# A minibinder against arylmalonate decarboxylase, mutant by mutant

Our target was arylmalonate decarboxylase from Rhodobacterales, and our binder was a small protein of 78 residues.

Target sequence: MKHIGLIVPPAAGEVPPEASWMYPDIHFEARGLGLRTMSEDGYAGVVDRTIDLARDLRRSGAKAISVMGTSLSFFRGRTFEQELIGRLEDATDLPVDTMASAVARGLLELGTRRIAVQTAYRAPVNDMLRTYLGEWGLQVMTLRSLNIEAIDVVADVTAATMILEVHQLHEEAPVCDGILISCGGLRMAETSPRLRRDLRKPVVSSAEAGLWGAVGLLSPDRAEAASKVFTAPPPH

Starting binder sequence: MSRSEFEKILDELVLAILDIERDDDWSSEEFLEEMEKELEELDKFIEESKKKDPSYYKRELDYLKKLFNRIKRRYRRR

Predicted structure:
Amino acid sequence: MKHIGLIVPPAAGEVPPEASWMYPDIHFEARGLGLRTMSEDGYAGVVDRTIDLARDLRRSGAKAISVMGTSLSFFRGRTFEQELIGRLEDATDLPVDTMASAVARGLLELGTRRIAVQTAYRAPVNDMLRTYLGEWGLQVMTLRSLNIEAIDVVADVTAATMILEVHQLHEEAPVCDGILISCGGLRMAETSPRLRRDLRKPVVSSAEAGLWGAVGLLSPDRAEAASKVFTAPPPH
Amino acid sequence: MSRSEFEKILDELVLAILDIERDDDWSSEEFLEEMEKELEELDKFIEESKKKDPSYYKRELDYLKKLFNRIKRRYRRR
């Protein structure tokens, strides 16, 4: 049986709703880190907690682990992220992914290079994201943010708000070849397909990318091409 | 108007306006007048609430009004 462990920022430790929408045949189990803010200070001491939660997920039967906090892994760049992955793999003997690396891999697989980005973060975290994406060869042409610090406030953001924000982002950067919605706490299950149809561009959300990357760890046969997940089908 | 009523009206307007901007062969003067009235009521609510919880509702409504004005201009050119 395919069983994926997810480590998510809020204390409630809930599986993102995108999981059952995208992969209804896979058992997802989540653990919460208990983060309240998306600031660097909110991430202090989190590595040891992440390791403990990964061990708990392994004991519960997980066959792969995904760290689902986008900002959690990119604060110190790709080198830190790879070290975190290695420590989690050592602690669990399981394959490990991060949401941030899955985002970057998905965008690159789509052939996108000049992207428009929507976040919920405050400016310092947005700057860290720009640097991180640059390490992958992705250029952020424009960025819009909701400027939210509290993680539980992000969960209250409505579908209508996200649809309008991303439409406005697209108007500000029509030459971009892809759109990233960065923050796993933003609910995109109903909105991403509409945005892909409306804008006729790839739209990658952090939650979808994290789940897509995690499924790819379990089975190469279950790995979907990024284009199948993040682009609209042809109109015919 | 309550906050929850505001959010519901806003969500409905967002979807309607984006649908009409994509395909406006069913819009009418009466329908556009009703939408404009609703946008004015949301503006009034935002103005009354400005001191409490302002920023992204205001940006959201301003952008929605921009889209609505494009729809009105297309209708007048028909």

Every structure and every binding effect described here was calculated, not measured in a laboratory, so whether any of these designs really binds is unknown.

## The start of helix 1 and the outer face of helix 3

The first mutant carried R3P, near the binder's N-terminus. Judged against the parent, here the starting design, R3P was predicted to confer improved binding to the target. Neither side chain had a steady contact with the target. The edit swapped a flexible, charged residue for a rigid, uncharged one, but the contacts did not explain the gain. R3P was carried forward, and the design holding it became the parent.

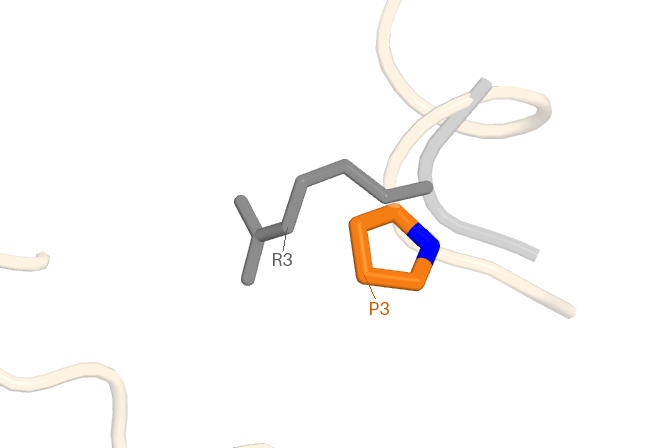
Close-up of R3P, with the old side chain in gray and the new one in orange; the target's residues are colored blue in these views, but none is close enough to be drawn here. Throughout, dashed lines are the polar contacts of just the one model drawn; the text counts only contacts that most of the models share.

The next mutant combined D11V on helix 1 with Y63S and L67I on helix 3. As far as binding the target went, the combination was predicted to be detrimental. In the parent, D11 hydrogen-bonded to the target's T158 and lay against A160. Y63 covered L164, H167 and Q168 and hydrogen-bonded to E171, while L67 only grazed L164 and E171. The mutant's modelled complex was too uncertain to read new contacts from. Serine is much smaller than tyrosine and valine cannot hydrogen-bond through its side chain, so either loss may have hurt, but the edits came together and none could be singled out. The parent stayed.

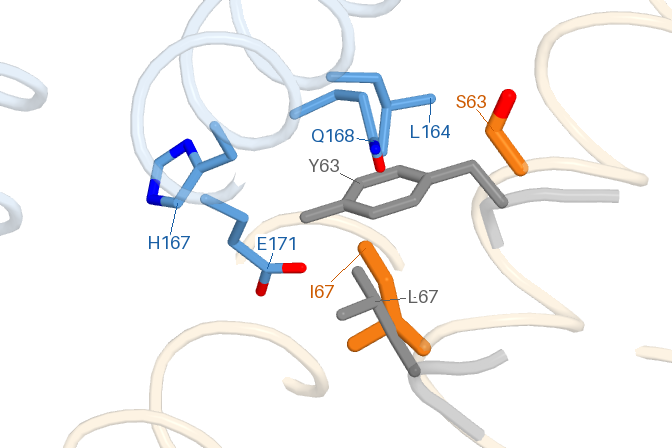
Close-up of Y63S and L67I, with the target's L164, H167, Q168 and E171.

Then came R59H, on helix 3. With the parent as the baseline, R59H was predicted to lower affinity for the target. R59 had formed a salt bridge with the target's E165, despite having the positively charged R144 nearby. H59 made no steady contact, and D11, over on helix 1, lost its hydrogen bond to T158. Histidine is shorter than arginine and mostly uncharged at neutral pH, so it was probably a poor replacement opposite an acid. The edit was dropped.

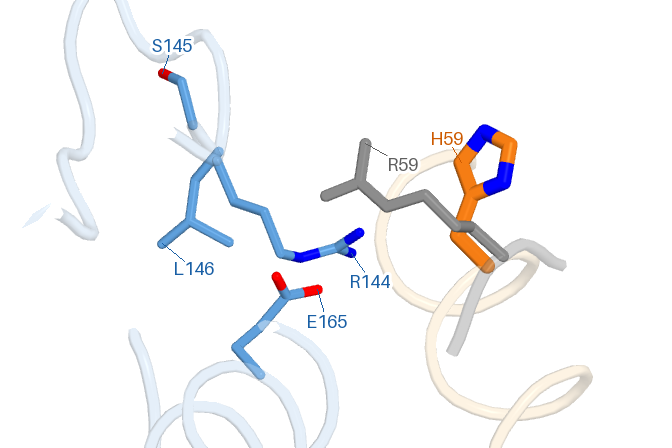
Close-up of R59H, with the target's R144, S145, L146 and E165.

## R22 and Y63, on neighboring helices

The next mutant joined R22M on helix 1 to Y63L and L67M on helix 3. Relative to the parent, R22M/Y63L/L67M was predicted to have weakened the association with the target. M22 lay against H167 and D198, where R22 had only brushed D198, and L18 gained a contact with R194. On helix 3, L63 kept L164 and Q168 but gave up H167, E171 and the hydrogen bond to E171. M67 merely grazed H167. The lost tyrosine contacts may have outweighed the gains, but three edits moved at once and the blame could not be assigned. The parent was kept.

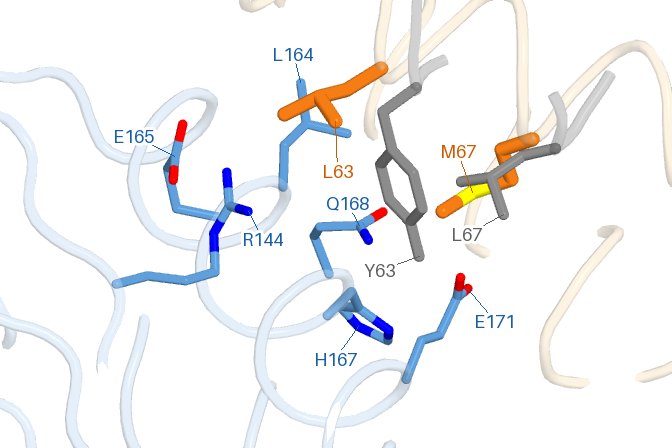
Close-up of Y63L and L67M, with the target's R144, L164, E165, H167, Q168 and E171.

R22L was then tried alone. Judged against the parent, R22L was predicted to confer greatly improved binding to the target. R22 had touched the target's D198 only lightly, whereas L22 packed against it. That is a surprise if one thinks only of charge, since an arginine beside an aspartate looks like a natural pair. But the target's R194 also lay nearby in the starting model, so removing a positive charge may have helped. The contacts alone did not account for so large a gain. R22L joined R3P in the parent.

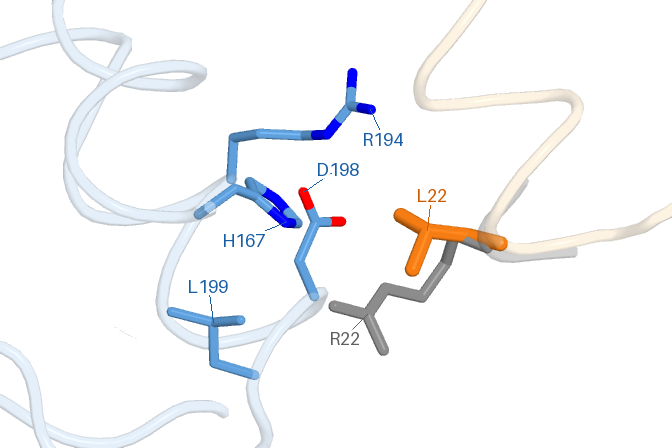
Close-up of R22L, with the target's H167, R194, D198 and L199.

On this new parent, R59H came back together with Y63L. As far as binding the target went, R59H/Y63L was predicted to be strongly detrimental. H59 hydrogen-bonded to the target's R144, but the salt bridge from R59 to E165 was gone, as was its hydrogen bond to the backbone of S145. L63 again held L164 and Q168 while losing H167 and E171. Contacts from L15 to A160 and from L18 to L164 disappeared, along with E60's hydrogen bond to T161. Losing the charge pair with E165 probably mattered, though the two edits were not separated here. Neither was kept.

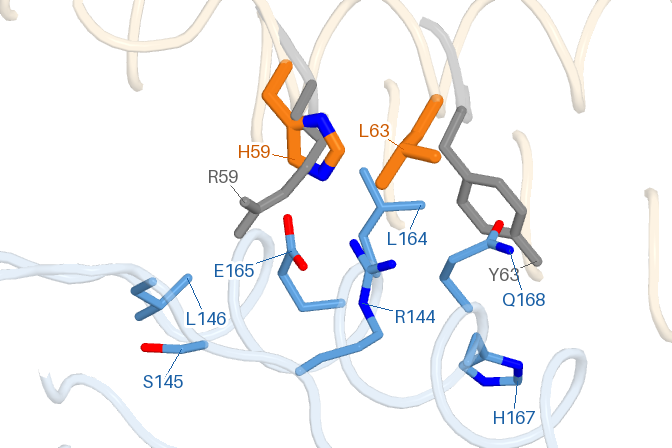
Close-up of Y63L and R59H, with the target's R144, S145, L146, L164, E165, H167 and Q168.

## Y56 and E60, near T161

Y56 sits near the start of helix 3, and the next mutant carried Y56K. With the parent as the baseline, Y56K was predicted to lower affinity for the target. The parent's Y56 had packed on L146, I148 and T161, and K56 held none of them steadily. Helix 1 suffered too: D11 lost its packing on T158, L15 lost A160 and L18 lost L164. A likely reason is that a charged, flexible lysine could not replace a broad aromatic ring against the greasy L146 and I148. The parent did not change.

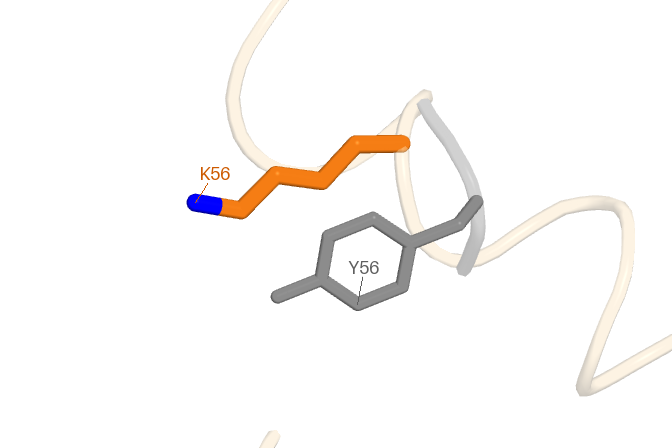
Close-up of Y56K, with the old binder laid onto the new pose; no target residue is close enough to be drawn.

The following mutant paired Y56K with Y63F. Relative to the parent, Y56K/Y63F was predicted to have weakened the association with the target. F63 kept all of Y63's packing, on L164, H167, Q168 and E171, but without a hydroxyl it lost the hydrogen bond to E171. K56 again lacked a steady contact, and the same helix 1 contacts vanished. Because Y56K had already been unfavorable alone, this mutant could not tell us what Y63F did. Both edits were set aside.

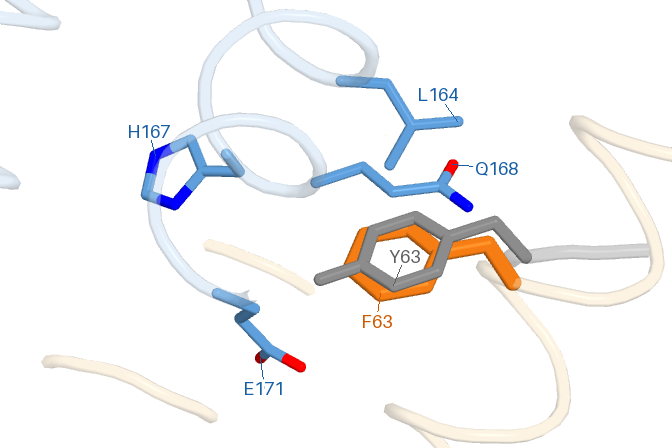
Close-up of Y63F, with the target's L164, H167, Q168 and E171.

Next, D19G on helix 1 was combined with E60Q on helix 3. Judged against the parent, D19G/E60Q was predicted to confer diminished binding to the target. D19 had formed a salt bridge with the target's R194; G19, with no side chain to offer, was left with a glancing contact. Q60 still packed on T161 and L164, and its hydrogen bond now went to the backbone of T161. L15 lost A160 and L18 lost L164. The missing salt bridge is the more obvious suspect, but the pair was never split. The parent held its place.

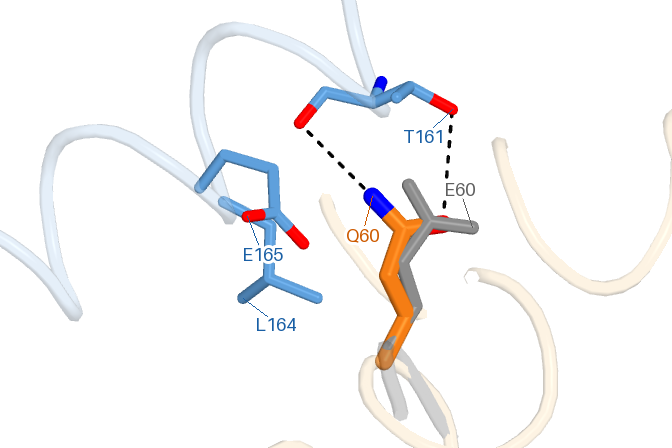
Close-up of E60Q, with the target's T161, L164 and E165.

## Helix 1 along A160, L164 and H167

The next mutant brought V14I, in the middle of helix 1, and P54A, at the start of helix 3. As far as binding the target went, V14I/P54A was predicted to be beneficial. I14 packed on the same two target residues as V14, A160 and L164. Neither P54 nor A54 had a steady contact. Isoleucine is slightly larger than valine and just as greasy, so it may have filled the space beside A160 and L164 better, but P54A could have contributed through the binder's own fold. Both edits entered the parent.

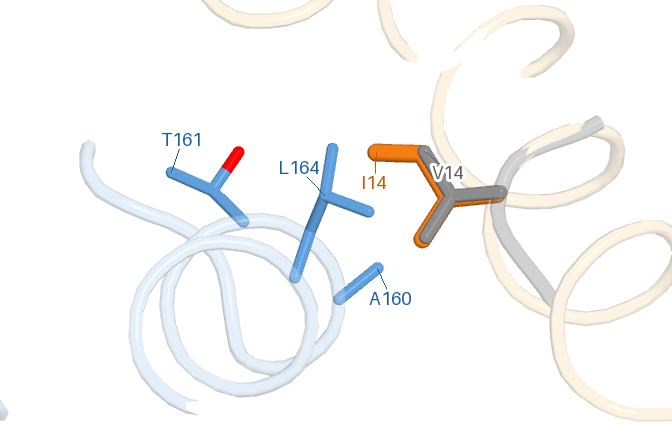
Close-up of V14I, with the target's A160, T161 and L164.

D11E was then tried with R70F, which lies farther along helix 3. With the parent as the baseline, D11E/R70F was predicted to lower affinity for the target by a large margin. D11 had hydrogen-bonded to T158 and packed on T158 and A160, while R70 had formed a salt bridge with E171. No reliable pose emerged for the mutant, so its contacts were unknown. Glutamate keeps the charge of aspartate but is longer, and phenylalanine cannot pair with an acid. Either change might have done the damage. The parent remained as it was.

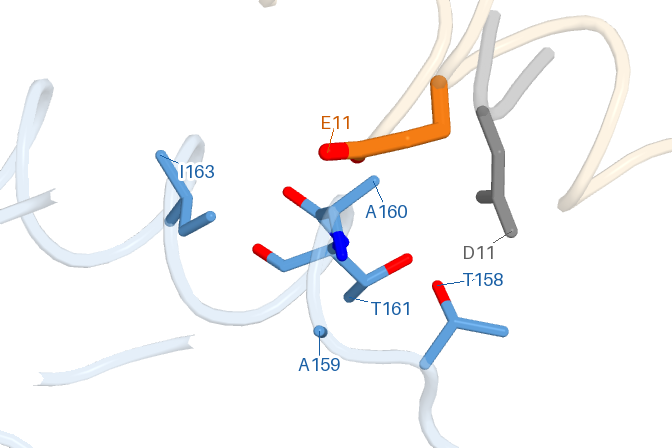
Close-up of D11E, with the variant laid onto the parent's pose and the target's T158, A159, A160, T161 and I163.

L18F came next, one helical turn from V14's successor, I14. Relative to the parent, L18F was predicted to have greatly weakened the association with the target. L18 had packed on the target's L164 and H167. The modelled complex with F18 was not dependable enough to show what replaced those contacts. Both side chains are greasy, so the likelier problem was size: the larger ring may not have fitted. L18 stayed in the parent.

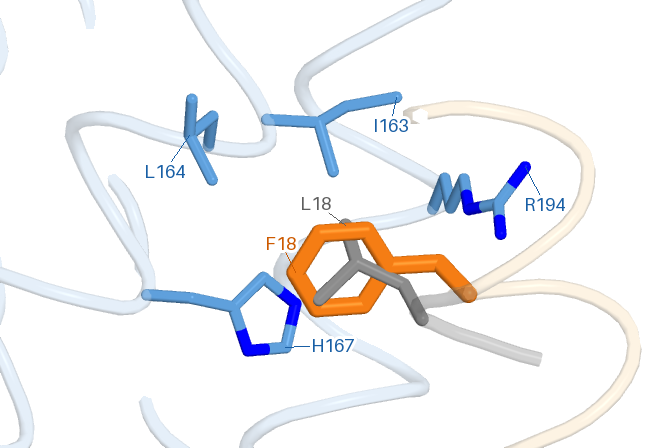
Close-up of L18F, with the target's I163, L164, H167 and R194.

Y63L now appeared without companions. Judged against the parent, Y63L was predicted to confer essentially no change in binding to the target. L63 lost H167, E171 and the hydrogen bond to E171, keeping L164 and Q168. L18 also lost L164, Y56 lost L146, and E60 gave up its hydrogen bond to T161 while gaining packing on E165. On contacts alone we would have expected a loss, so they did not explain this result. The parent kept its tyrosine.

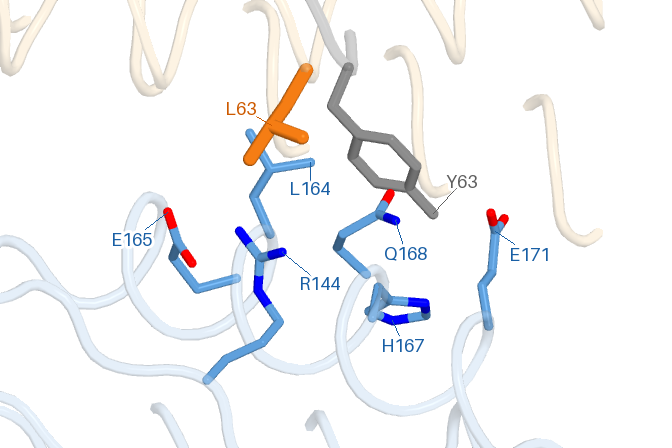
Close-up of Y63L, with the target's R144, L164, E165, H167, Q168 and E171.

R59H returned with L10V on helix 1 and R73A near the end of helix 3. As far as binding the target went, L10V/R59H/R73A was predicted to be strongly detrimental. L10 and R73 had no steady target contact in the parent, while R59 held its salt bridge with E165. The mutant's pose was too doubtful to interpret. Losing the arginine opposite E165 was again a plausible cause, though the other two edits could have disturbed the binder itself. None was carried forward.

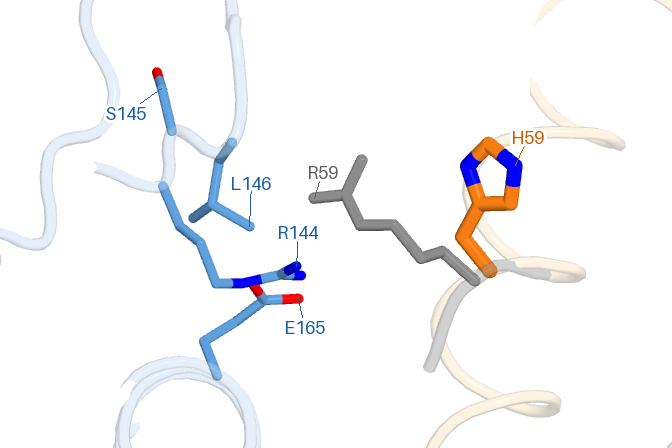
Close-up of R59H, with the variant laid onto the parent's pose and the target's R144, S145, L146 and E165.

L18F also returned, joined by D53E in the loop before helix 3. With the parent as the baseline, L18F/D53E was predicted to lower affinity for the target by a wide margin. D53 had made no steady contact with the target, and the mutant again lacked a trustworthy pose. The result matched that of L18F alone, so the bulky ring at position 18 probably accounted for much of it. The parent went on unchanged.

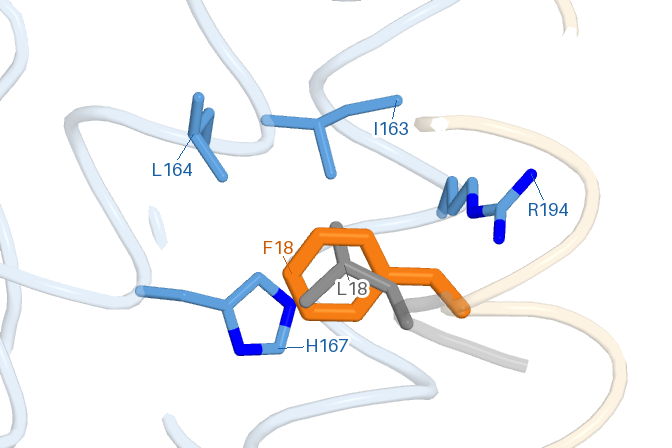
Close-up of L18F, with the target's I163, L164, H167 and R194.

## E60 and the cores of the helices

The next mutant carried E36A on helix 2, with E60I and L67V on helix 3. Relative to the parent, E36A/E60I/L67V was predicted to have strengthened the association with the target. E60 had hydrogen-bonded to T161 and packed on T161 and L164, but its negative charge sat close to the target's E165. I60 packed on T161 and E165, and Y56 gained a hydrogen bond to E165. Neither residue 36 nor V67 had a steady contact. Relief of the repulsion between two acids may have helped, though the three edits were not separated. All three joined the parent.

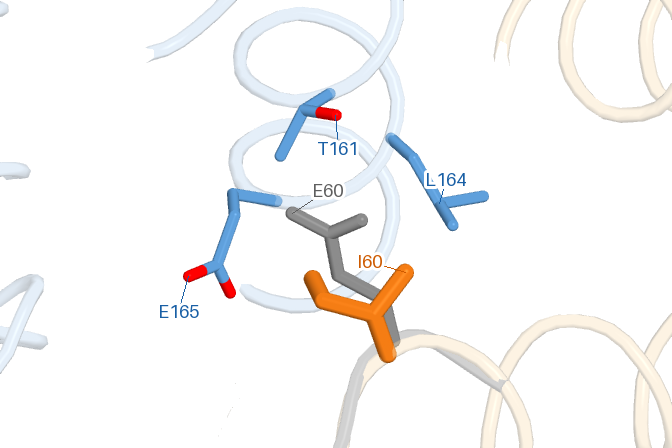
Close-up of E60I, with the target's T161, L164 and E165.

I17V followed, on helix 1. Judged against the parent, I17V was predicted to confer practically no change in binding to the target. Neither side chain had a steady contact with the target, and the swap was between two similar greasy residues, so a small effect was unsurprising. The parent kept I17.

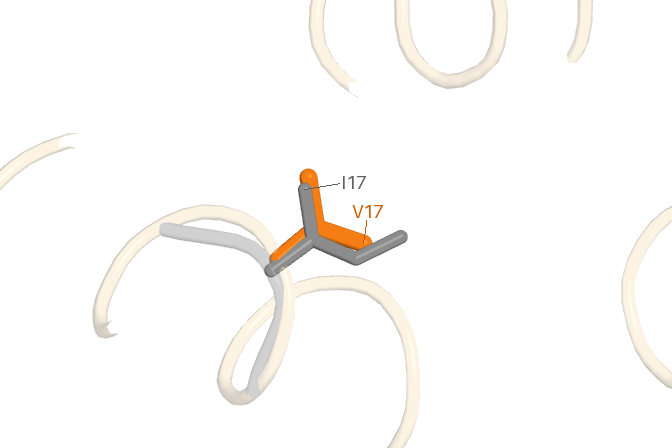
Close-up of I17V; no target residue is close enough to be drawn.

L18M gave position 18 a different side chain. As far as binding the target went, L18M was predicted to be detrimental. M18 packed on L164 and H167, just as L18 had, but Y63 lost its contact with H167. Methionine is longer and more flexible than leucine, which may have made it a looser fit. L18 was retained.

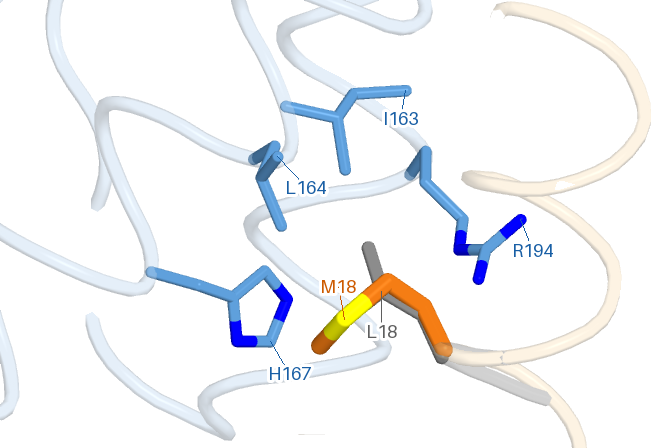
Close-up of L18M, with the target's I163, L164, H167 and R194.

## What this target wants from a binder

The best design overall combined R3P, V14I, R22L, E36A, P54A, E60I and L67V, and its predicted binding was far better than that of the starting design.

Final binder sequence: MSPSEFEKILDELILAILDIELDDDWSSEEFLEEMAKELEELDKFIEESKKKDASYYKRILDYLKKVFNRIKRRYRRR

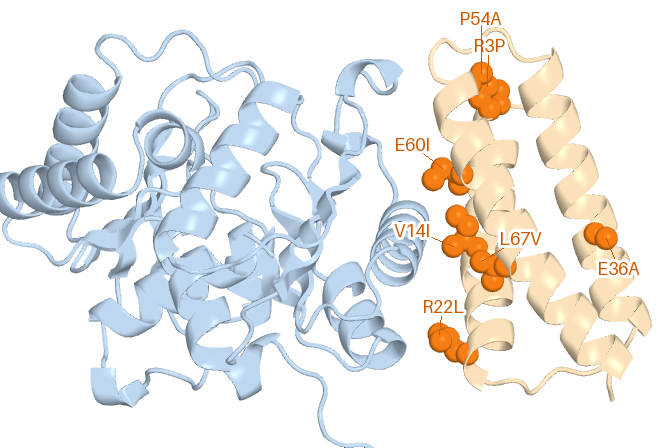
The whole final complex, with the target in pale blue, the binder in pale orange and the side chains that differ from the start as orange spheres.

The predictions favored a greasy strip on helix 1, set against the target's A160, L164 and H167. Position 18 was the strictest: leucine served, while methionine was worse and phenylalanine far worse. Position 14 accepted isoleucine, though its gain was shared with P54A. At position 22, leucine beside D198 was strongly preferred to arginine, a reminder that a nearby opposite charge does not guarantee a useful pair.

On helix 3, position 56 called for an aromatic side chain against L146 and T161, and lysine there was unfavorable. Position 59 favored arginine facing E165; every mutant with histidine there fared worse, though only one tested it alone. Position 60 seemed to suit an uncharged, greasy residue near E165, a lesson that rests on a group of edits. Position 63 was more forgiving than its contacts suggested, since leucine matched tyrosine when tested alone.

The polar partners around the edge deserve caution. D11 with T158, D19 with R194 and R70 with E171 were disturbed only in mutants carrying several edits, so keeping them is prudent rather than proven. K66 with E171 and K52 with D152 were never tested.

What the predictions advise against, then, is extra bulk at position 18, lysine at position 56 and the loss of arginine at position 59. Edits away from the interface still need testing, because R3P was predicted to help without touching the target at all.